# Reading a minibinder interface on an archaeal protein adenylyltransferase

The target is a protein adenylyltransferase from Archaea, and the sequence used here may represent a single domain of it.

Target sequence: MLKIFNLLQPFFEDMYREISVREYAKEKKSSPPTASKILKDFNKENLLLLTKKGIYLFFRANRDNVIFKGLSKLYWQSELFKETEELHNQALFRKIVLFGSLAKSENTKDSDIDLFIDIERKKLNIKDIENKLKRKVQIHFRDSLKNPHLKKNIEKGIIIR

Starting binder sequence: MSPEQREIMDEIFAIYDENEDLFNKYLMANAGLGGVRLTPEEEAEIDRLYQKGRDLDREKAAL

Folding the sequences together gives this model.
């Protein structure tokens, strides 16, 4: 994983999570001064927003920032490219498309992963993907293109493989 | 994490906790939040604390 993806991962995983310096330090197993500097630098680059709640300070994703959105898309593309490798043992397909909240930078930690594979509906074993990514995975097949809303979202989606 | 590495981490957290108001003031000043500015003495102290944190991080990594 690229260093920048690792440093921003908590913010890609939940667009609405508010993280203190102390929480970030514990999650990354780093010192609070190091965590403070990392978060400050990302705030200076407008990738993170700083908010004050009483005496407490929190950082959160600047999810409307074009660069942050681009990094989030690349993060999910990188993670899902790796974790969907196993699906080639189960089906013959040309590409997988990520759509839904992850692709739009609107996800929480509990958001499902919406994947589209342009094949006839088939039972796929996705348990290892779900366990690795700690998320439910929804596989959509060719017949989903009959639904105009799904088709539009899939067409705006991100090709991950 | 070894017991020695944990002891160093506890020391760093204690330093942060003892100086949290200054770290927060620095974050607010850098972000332009609340009209906060550091004095030259506060700027020198925050630089010292960041350096101390880096030194302890390096000590932990060497274990």
């Amino acid at each position: 994983m690229l260093k920048i993806f690792n440093l921003l991962q908590p913010f890609f995983e939940d667009m609405y999570r508010e993280i203190s310096v102390r929480e970030y330090a514990k999650e990354k197993k780093s010192s609070p001064p190091t965590a403070s500097k990392i978060l400050k630098d990302f705030n200076k680059e407008n990738l993170l927003l700083l908010t004050k709640k009483g005496i407490y300070l929190f950082f959160r994703a600047n999810r409307d920032n074009v660069i942050f959105k681009g990094l989030s898309k690349l993060y999910w593309q990188s993670e899902l490219f790796k974790e969907t490798e196993e699906l080639h043992n189960q089906a013959l397909f040309r590409k997988i498309v990520l759509f839904g909240s992850l692709a739009k930078s609107e996800n929480t930690k509990d958001s499902d992963i919406d994947l589209f594979i342009d094949i006839e509906r088939k039972k796929l074993n996705i348990k290892d993907i779900e366990n690795k990514l700690k998320r439910k995975v929804q596989i959509h097949f060719r017949d989903s293109l009959k639904n105009p809303h799904l088709k539009k979202n899939i067409e705006k989606g991100i090709i991950i493989r | 994490m070894s017991p020695e590495q944990r002891e160093i981490m506890d020391e760093i957290f204690a330093i942060y906790d003892e100086n949290e108001d200054l770290f927060n003031k620095y974050l607010m000043a850098n972000a332009g939040l609340g009209g906060v500015r550091l004095t030259p003495e506060e700027e020198a102290e925050i630089d010292r604390l960041y350096q101390k944190g880096r030194d302890l991080d390096r000590e932990k990594a060497a274990l």

The site on the target includes a helical stretch bearing Val21, Arg22, Ala25 and Lys26, the loop residue Ser31, and a second helical stretch from Pro32 to Lys44. Strand residues Leu50, Lys52, Leu57 and Phe59 complete it, along with Ile55 in a loop. The binder is a 63-residue minibinder that meets this surface mainly through its first helix, with some help from its second.

Every structure and binding effect described here is predicted by computation, not measured. Each step makes a substitution in the reference, the best design so far, and compares the result with it.

## 1. Y26D

Tyr26, in the binder's first helix, rests against target Lys40 and is replaced with aspartate. The variant is predicted to bind much more tightly, and it becomes the reference.

Asp26 stays against that lysine and adds a salt bridge, so pairing opposite charges is a likely source of the gain. Other contacts shift too. Binder Tyr16 and Glu20 engage target Arg22, and binder Asn30 forms a hydrogen bond to the backbone of target Lys40. Binder Phe13 loses touch with target Arg22 and Lys26, and binder Tyr50 gives up its hydrogen bond to target Ser36.

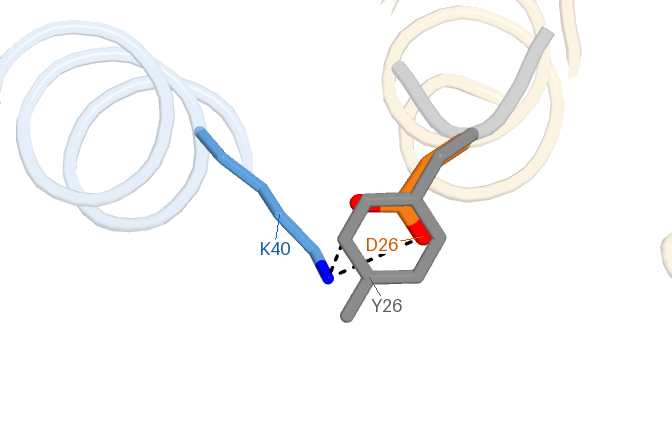
Y26D beside target Lys40, with the old side chain in gray, the new one in orange and the target in blue. Here and below, any dashes link polar atoms that lie close in one sampled model; the text follows the consensus of the predictions, so the two can differ.

## 2. L33Y

Leu33 lies in a binder loop, touching target Leu50. With tyrosine in its place, the design scores about level with the reference, and leucine stays.

The ring lies against target Lys52 instead. Trading one contact for another plausibly leaves the balance unchanged.

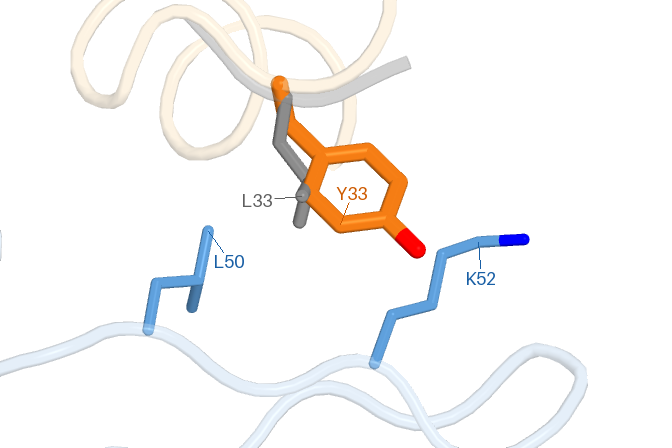
L33Y with target Leu50 and Lys52.

## 3. L27M

Methionine replaces the binder's first-helix Leu27, which nestles among target Lys40, Leu57 and Phe59. The modelled interaction gets much weaker, so the substitution is dropped.

Met27 still meets target Leu57 and Phe59 and reaches Val21, but it loses Lys40. Both side chains are hydrophobic, which suggests that shape matters here: branched leucine may fill this space better than the longer, more flexible methionine.

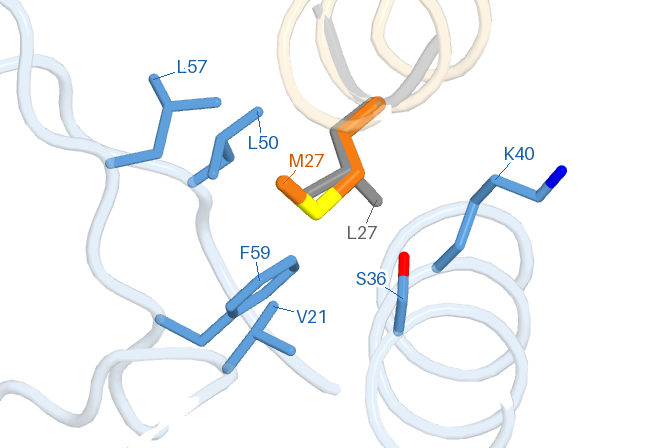
L27M among target Val21, Lys40, Leu57 and Phe59.

## 4. N30W

The binder's Asn30, late in the first helix, touches target Lys40 and forms hydrogen bonds to its backbone and to target Asn43. Changing it to tryptophan is strongly disfavored by the calculation, and the reference stands.

Trp30 leans on the same residues without those hydrogen bonds. Elsewhere, binder Met1 and Met9 reach target Lys29, while the salt bridge from binder Glu20 to target Arg22 is among the contacts lost. The bulky ring may be pushing the binder into a poorer position.

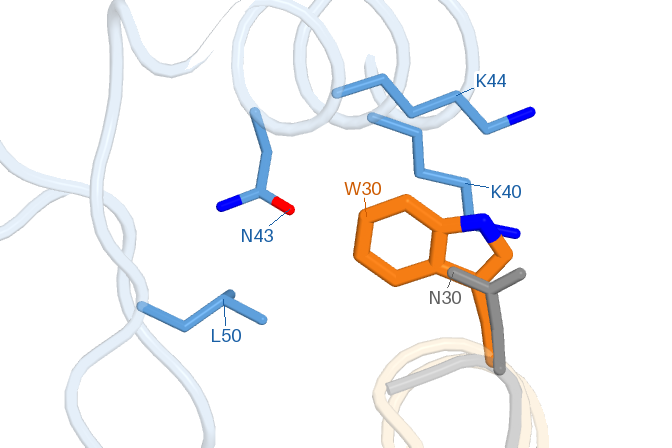
N30W near target Lys40 and Asn43, with the old binder laid onto the new pose.

## 5. Y50F

On the binder's second helix, Tyr50 contacts target Lys37. Phenylalanine removes its hydroxyl group. Predicted binding is essentially unchanged, and tyrosine is kept.

Phe50 holds on to target Lys37 and also meets Pro33. The hydroxyl appears dispensable, consistent with its lack of a hydrogen bond to the target in the reference.

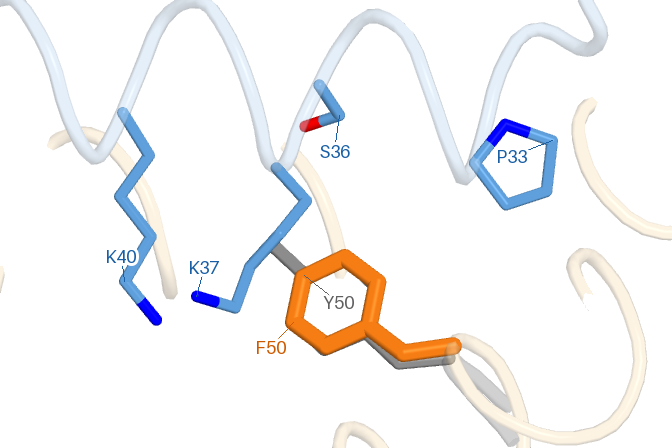
Y50F with target Pro33, Ser36 and Lys37.

## 6. Y50N

The same binder tyrosine, lying against target Lys37, now becomes asparagine. This variant scores far below the reference and is set aside.

Asn50 only grazes target Pro33, and contacts along the first helix rearrange, with binder Tyr16 and Glu20 both losing target Arg22. Together with step 5, this suggests that the ring supplies reach and packing surface that a short polar side chain cannot.

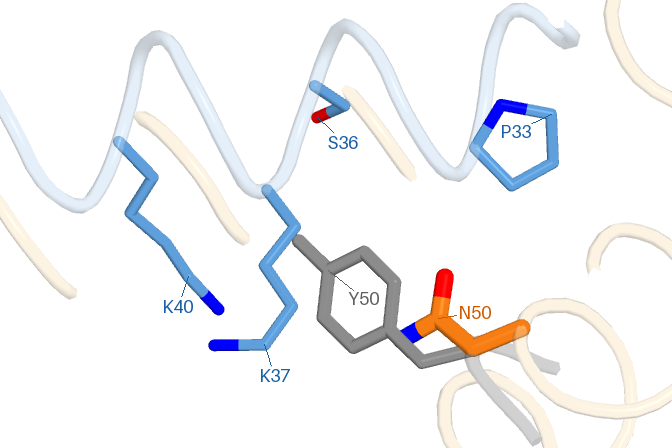
Y50N with target Pro33, Ser36 and Lys37.

## 7. L27F

Phenylalanine takes the place of binder Leu27, next to target Lys40, Leu57 and Phe59. The design is predicted to bind much more weakly, so leucine remains.

The calculation cannot place this variant reliably, leaving no trustworthy contacts to read. A rigid ring may fit the space poorly, but that is conjecture.

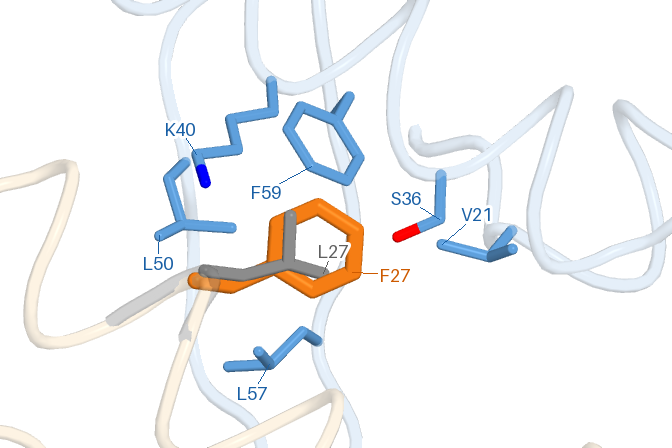
L27F with target Lys40, Leu57 and Phe59.

## 8. A31L

Ala31, near the end of the binder's first helix, touches target Leu50 and is enlarged to leucine. The calculation strongly disfavors the change, and it is not carried forward.

No dependable bound arrangement emerges here either. Crowding is one possible cause, since an alanine already in contact with the target may have little room to grow.

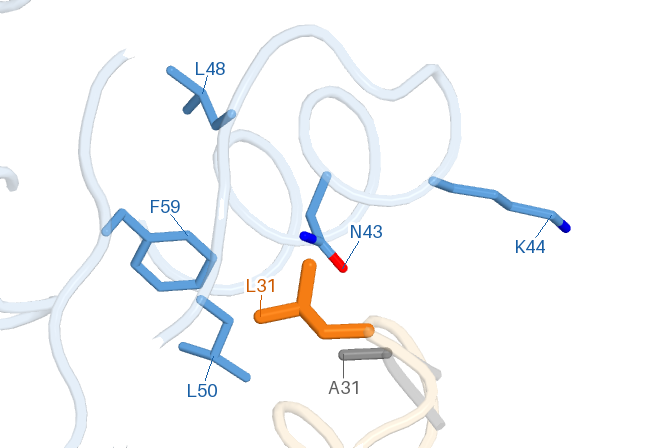
A31L near target Asn43, Leu50 and Phe59, with the variant laid onto the earlier design's pose.

## 9. E20Y

The binder's first-helix Glu20 forms a salt bridge with target Arg22. When tyrosine replaces it, the modelled interaction is about as strong as before, and the reference keeps glutamate.

Tyr20 merely brushes target Ile55, Tyr56 and Leu57. Binder Phe13 regains target Arg22 and Lys26, while binder Tyr16 loses the arginine. Either the salt bridge contributes little or the altered packing offsets its loss.

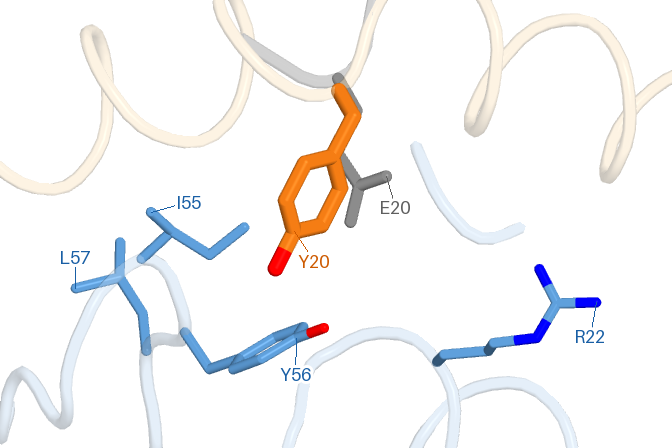
E20Y with target Arg22, Ile55, Tyr56 and Leu57.

## 10. L33V

Leu33, the binder loop residue against target Leu50, is shortened to valine. The variant scores about the same as the reference and is not adopted.

Val33 makes only glancing contact with target Leu50 and Lys52. Since both a larger and a smaller side chain are tolerated, this position probably carries little of the interface.

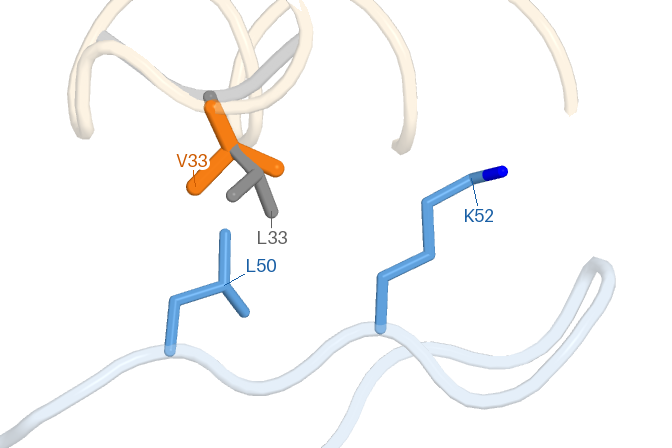
L33V with target Leu50 and Lys52.

## 11. D17F

Asp17, another salt-bridge partner of target Arg22 on the binder's first helix, becomes phenylalanine. The calculation shows no clear preference, so aspartate stays.

Phe17 lies against the arginine, and binder Tyr16 loses its own contact with it. Aromatic rings can pack well against arginine, which may compensate for the missing charge pair.

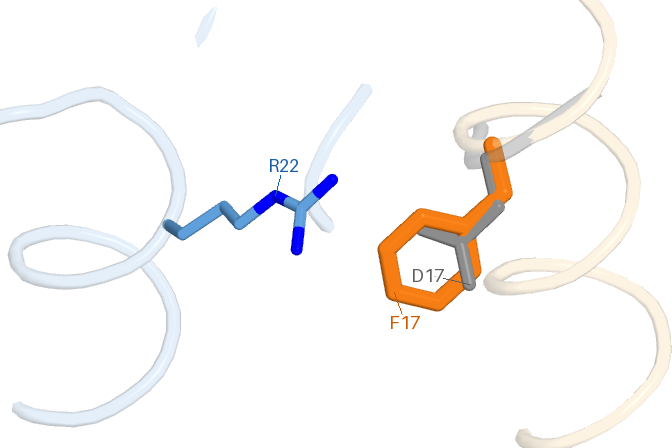
D17F beside target Arg22.

## 12. M28L

Leucine replaces the binder's first-helix Met28, which touches target Lys52 and Leu57. Predicted binding hardly moves, and the reference is unchanged.

Leu28 retains target Leu57 but not Lys52, suggesting that the lysine contact adds little.

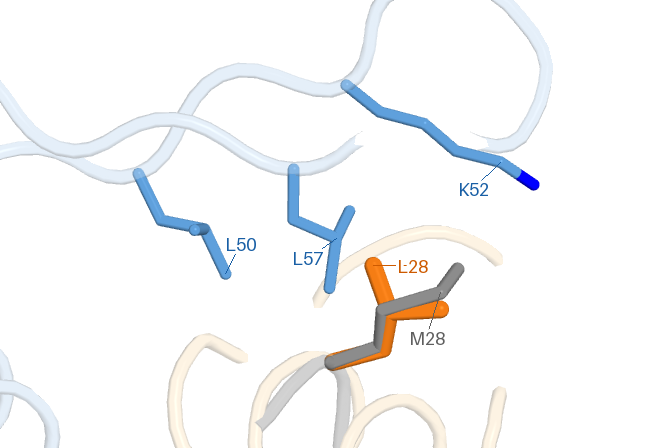
M28L with target Leu50, Lys52 and Leu57.

## 13. F13W

In the reference, the binder's first-helix Phe13 touches only target Pro32. With tryptophan there, the modelled interaction gets stronger. The design carrying Y26D+F13W becomes the reference.

Trp13 keeps target Pro32 and extends across Arg22, Ala25 and Lys26. Arginine and lysine have hydrocarbon stems beneath their charged tips, and the broader indole ring probably benefits from covering these along with the alanine.

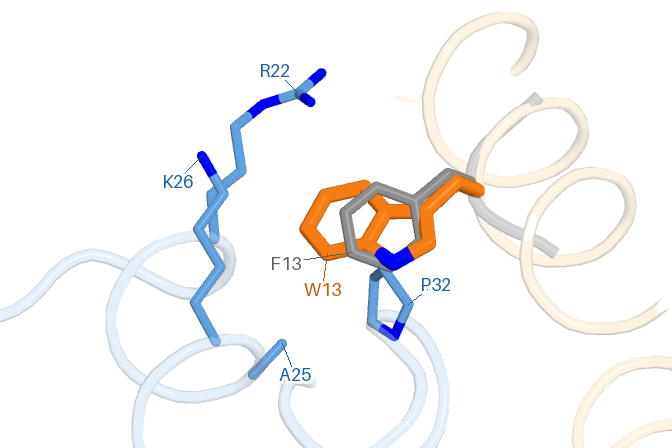
F13W with target Arg22, Ala25, Lys26 and Pro32.

## 14. N30L

Binder Asn30, hydrogen-bonded to target Asn43 and the backbone of target Lys40, is changed to leucine. The result scores on a par with the reference, which retains asparagine.

Leu30 rests against target Lys40 and Lys44. Binder Tyr50 recovers its hydrogen bond to target Ser36, while binder Asp26 loses its packing against Lys40. The new contacts may repay the lost ones, and the result suggests that tryptophan's trouble in step 4 has more to do with bulk than with missing hydrogen bonds.

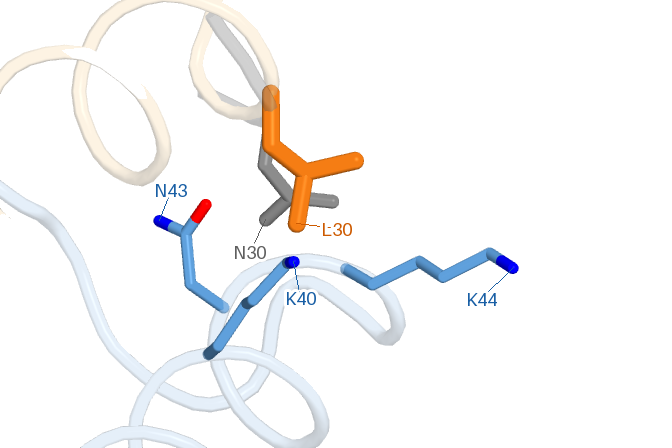
N30L with target Lys40, Asn43 and Lys44.

## 15. L27F

Binder Leu27 still contacts target Lys40, Leu57 and Phe59, and phenylalanine is now tried with binder Trp13 present. The variant is predicted to bind more weakly and is not kept.

This time the ring can be placed, touching leucine's partners plus target Val21 and Ser36. Its neighbors lose contacts, however: binder Phe23 leaves target Pro33 for Ser36, binder Asp26 no longer packs against target Lys40, and binder Asn30 loses its hydrogen bond to target Asn43. The larger side chain seems to gain its contacts at the expense of the surrounding fit.

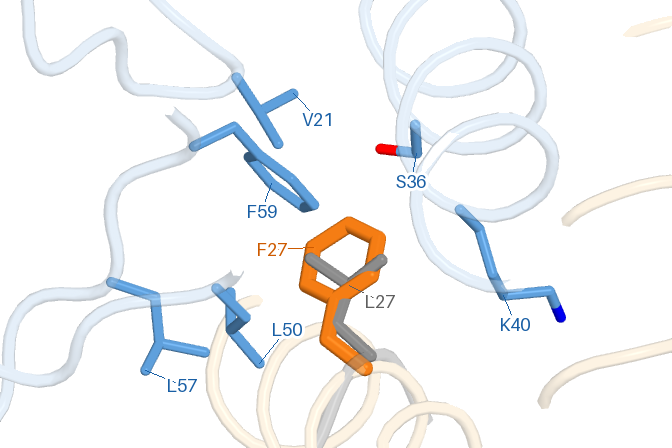
L27F among target Val21, Ser36, Lys40, Leu57 and Phe59.

## 16. Y16F

The binder's first-helix Tyr16 lies against target Val21, Arg22 and Pro32. Substituting phenylalanine leaves the modelled interaction much as it is, so tyrosine remains.

Phe16 has the same partners, which implies that the ring does the work and the hydroxyl adds little.

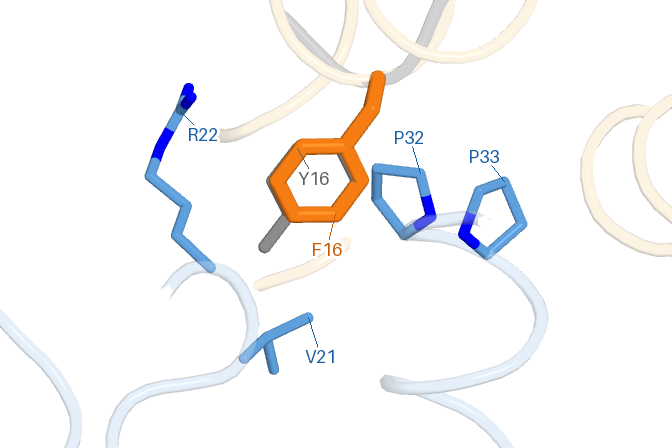
Y16F with target Val21, Arg22, Pro32 and Pro33.

## 17. N24S

Asn24, on the binder's first helix, touches target Leu57 and is trimmed to serine. The calculation neither favors nor disfavors this, and the reference holds.

Ser24 scarcely reaches the leucine, so close packing at this position appears to be optional.

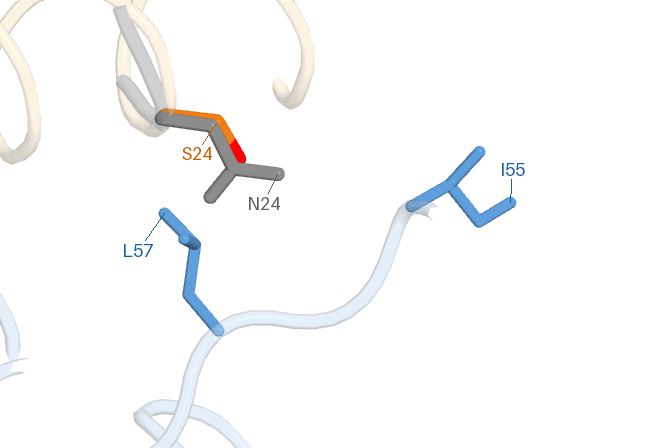
N24S with target Ile55 and Leu57.

## 18. A31Y

Tyrosine replaces binder Ala31, whose methyl group meets target Leu50. The design scores below the reference, and alanine stays.

Tyr31 contacts target Asn43 and Leu50, while binder Leu33 shifts from target Leu50 to Lys52 and binder Tyr50 gains a hydrogen bond to target Ser36. These contacts alone do not explain the decline, although limited room would fit both this result and step 8.

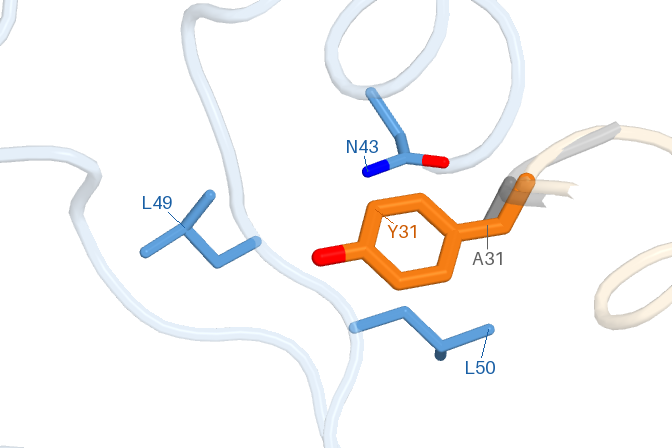
A31Y with target Asn43, Leu49 and Leu50.

## 19. F23I

The binder's first-helix Phe23 sits against target Pro33 and is changed to isoleucine. The modelled interaction gets weaker, so phenylalanine is retained.

Ile23 loses the proline and only skims target Ser36. Aromatic rings often stack well on proline, and the shorter, branched side chain probably cannot span the gap.

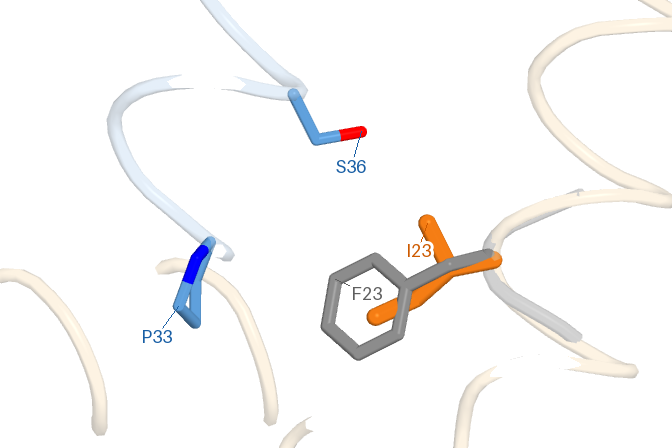
F23I with target Pro33 and Ser36.

## The best design and what the target wants

The best design in the series is Y26D+F13W. It is predicted to bind much more tightly than the starting design, and its interface is modelled with confidence.

Final binder sequence: MSPEQREIMDEIWAIYDENEDLFNKDLMANAGLGGVRLTPEEEAEIDRLYQKGRDLDREKAAL

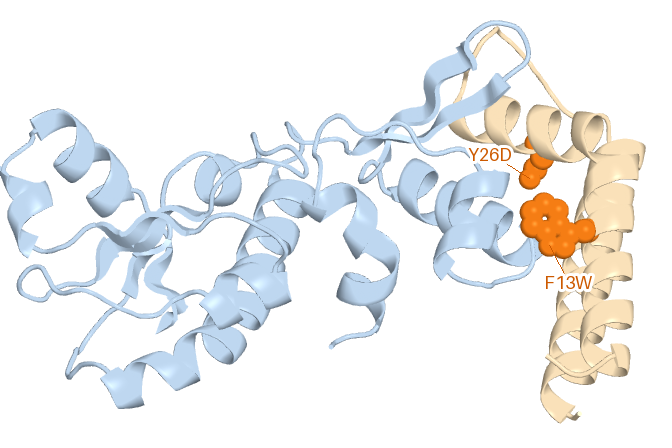
The whole final complex, with the target in pale blue, the binder in pale orange and the Y26D+F13W side chains as orange spheres.

The predictions favor a binder with aspartate at position 26, paired with target Lys40, and tryptophan at 13, spread over target Arg22, Ala25, Lys26 and Pro32. They prefer leucine at 27, against target Lys40, Leu57 and Phe59, and a small alanine at 31, beside target Leu50. They also favor aromatic rings at binder positions 23 and 50, on the surface around target Pro33 and Lys37. Tyrosine and phenylalanine score alike at binder positions 16 and 50.

The calculation tolerates the substitutions tried at binder positions 17, 20, 24, 28 and 33, although the salt bridges to target Arg22 are never both substituted at once. Position 30 accepts either asparagine or leucine. The predictions argue against methionine or phenylalanine at 27, tryptophan at 30, large side chains at 31, and removing the ring at 23 or 50.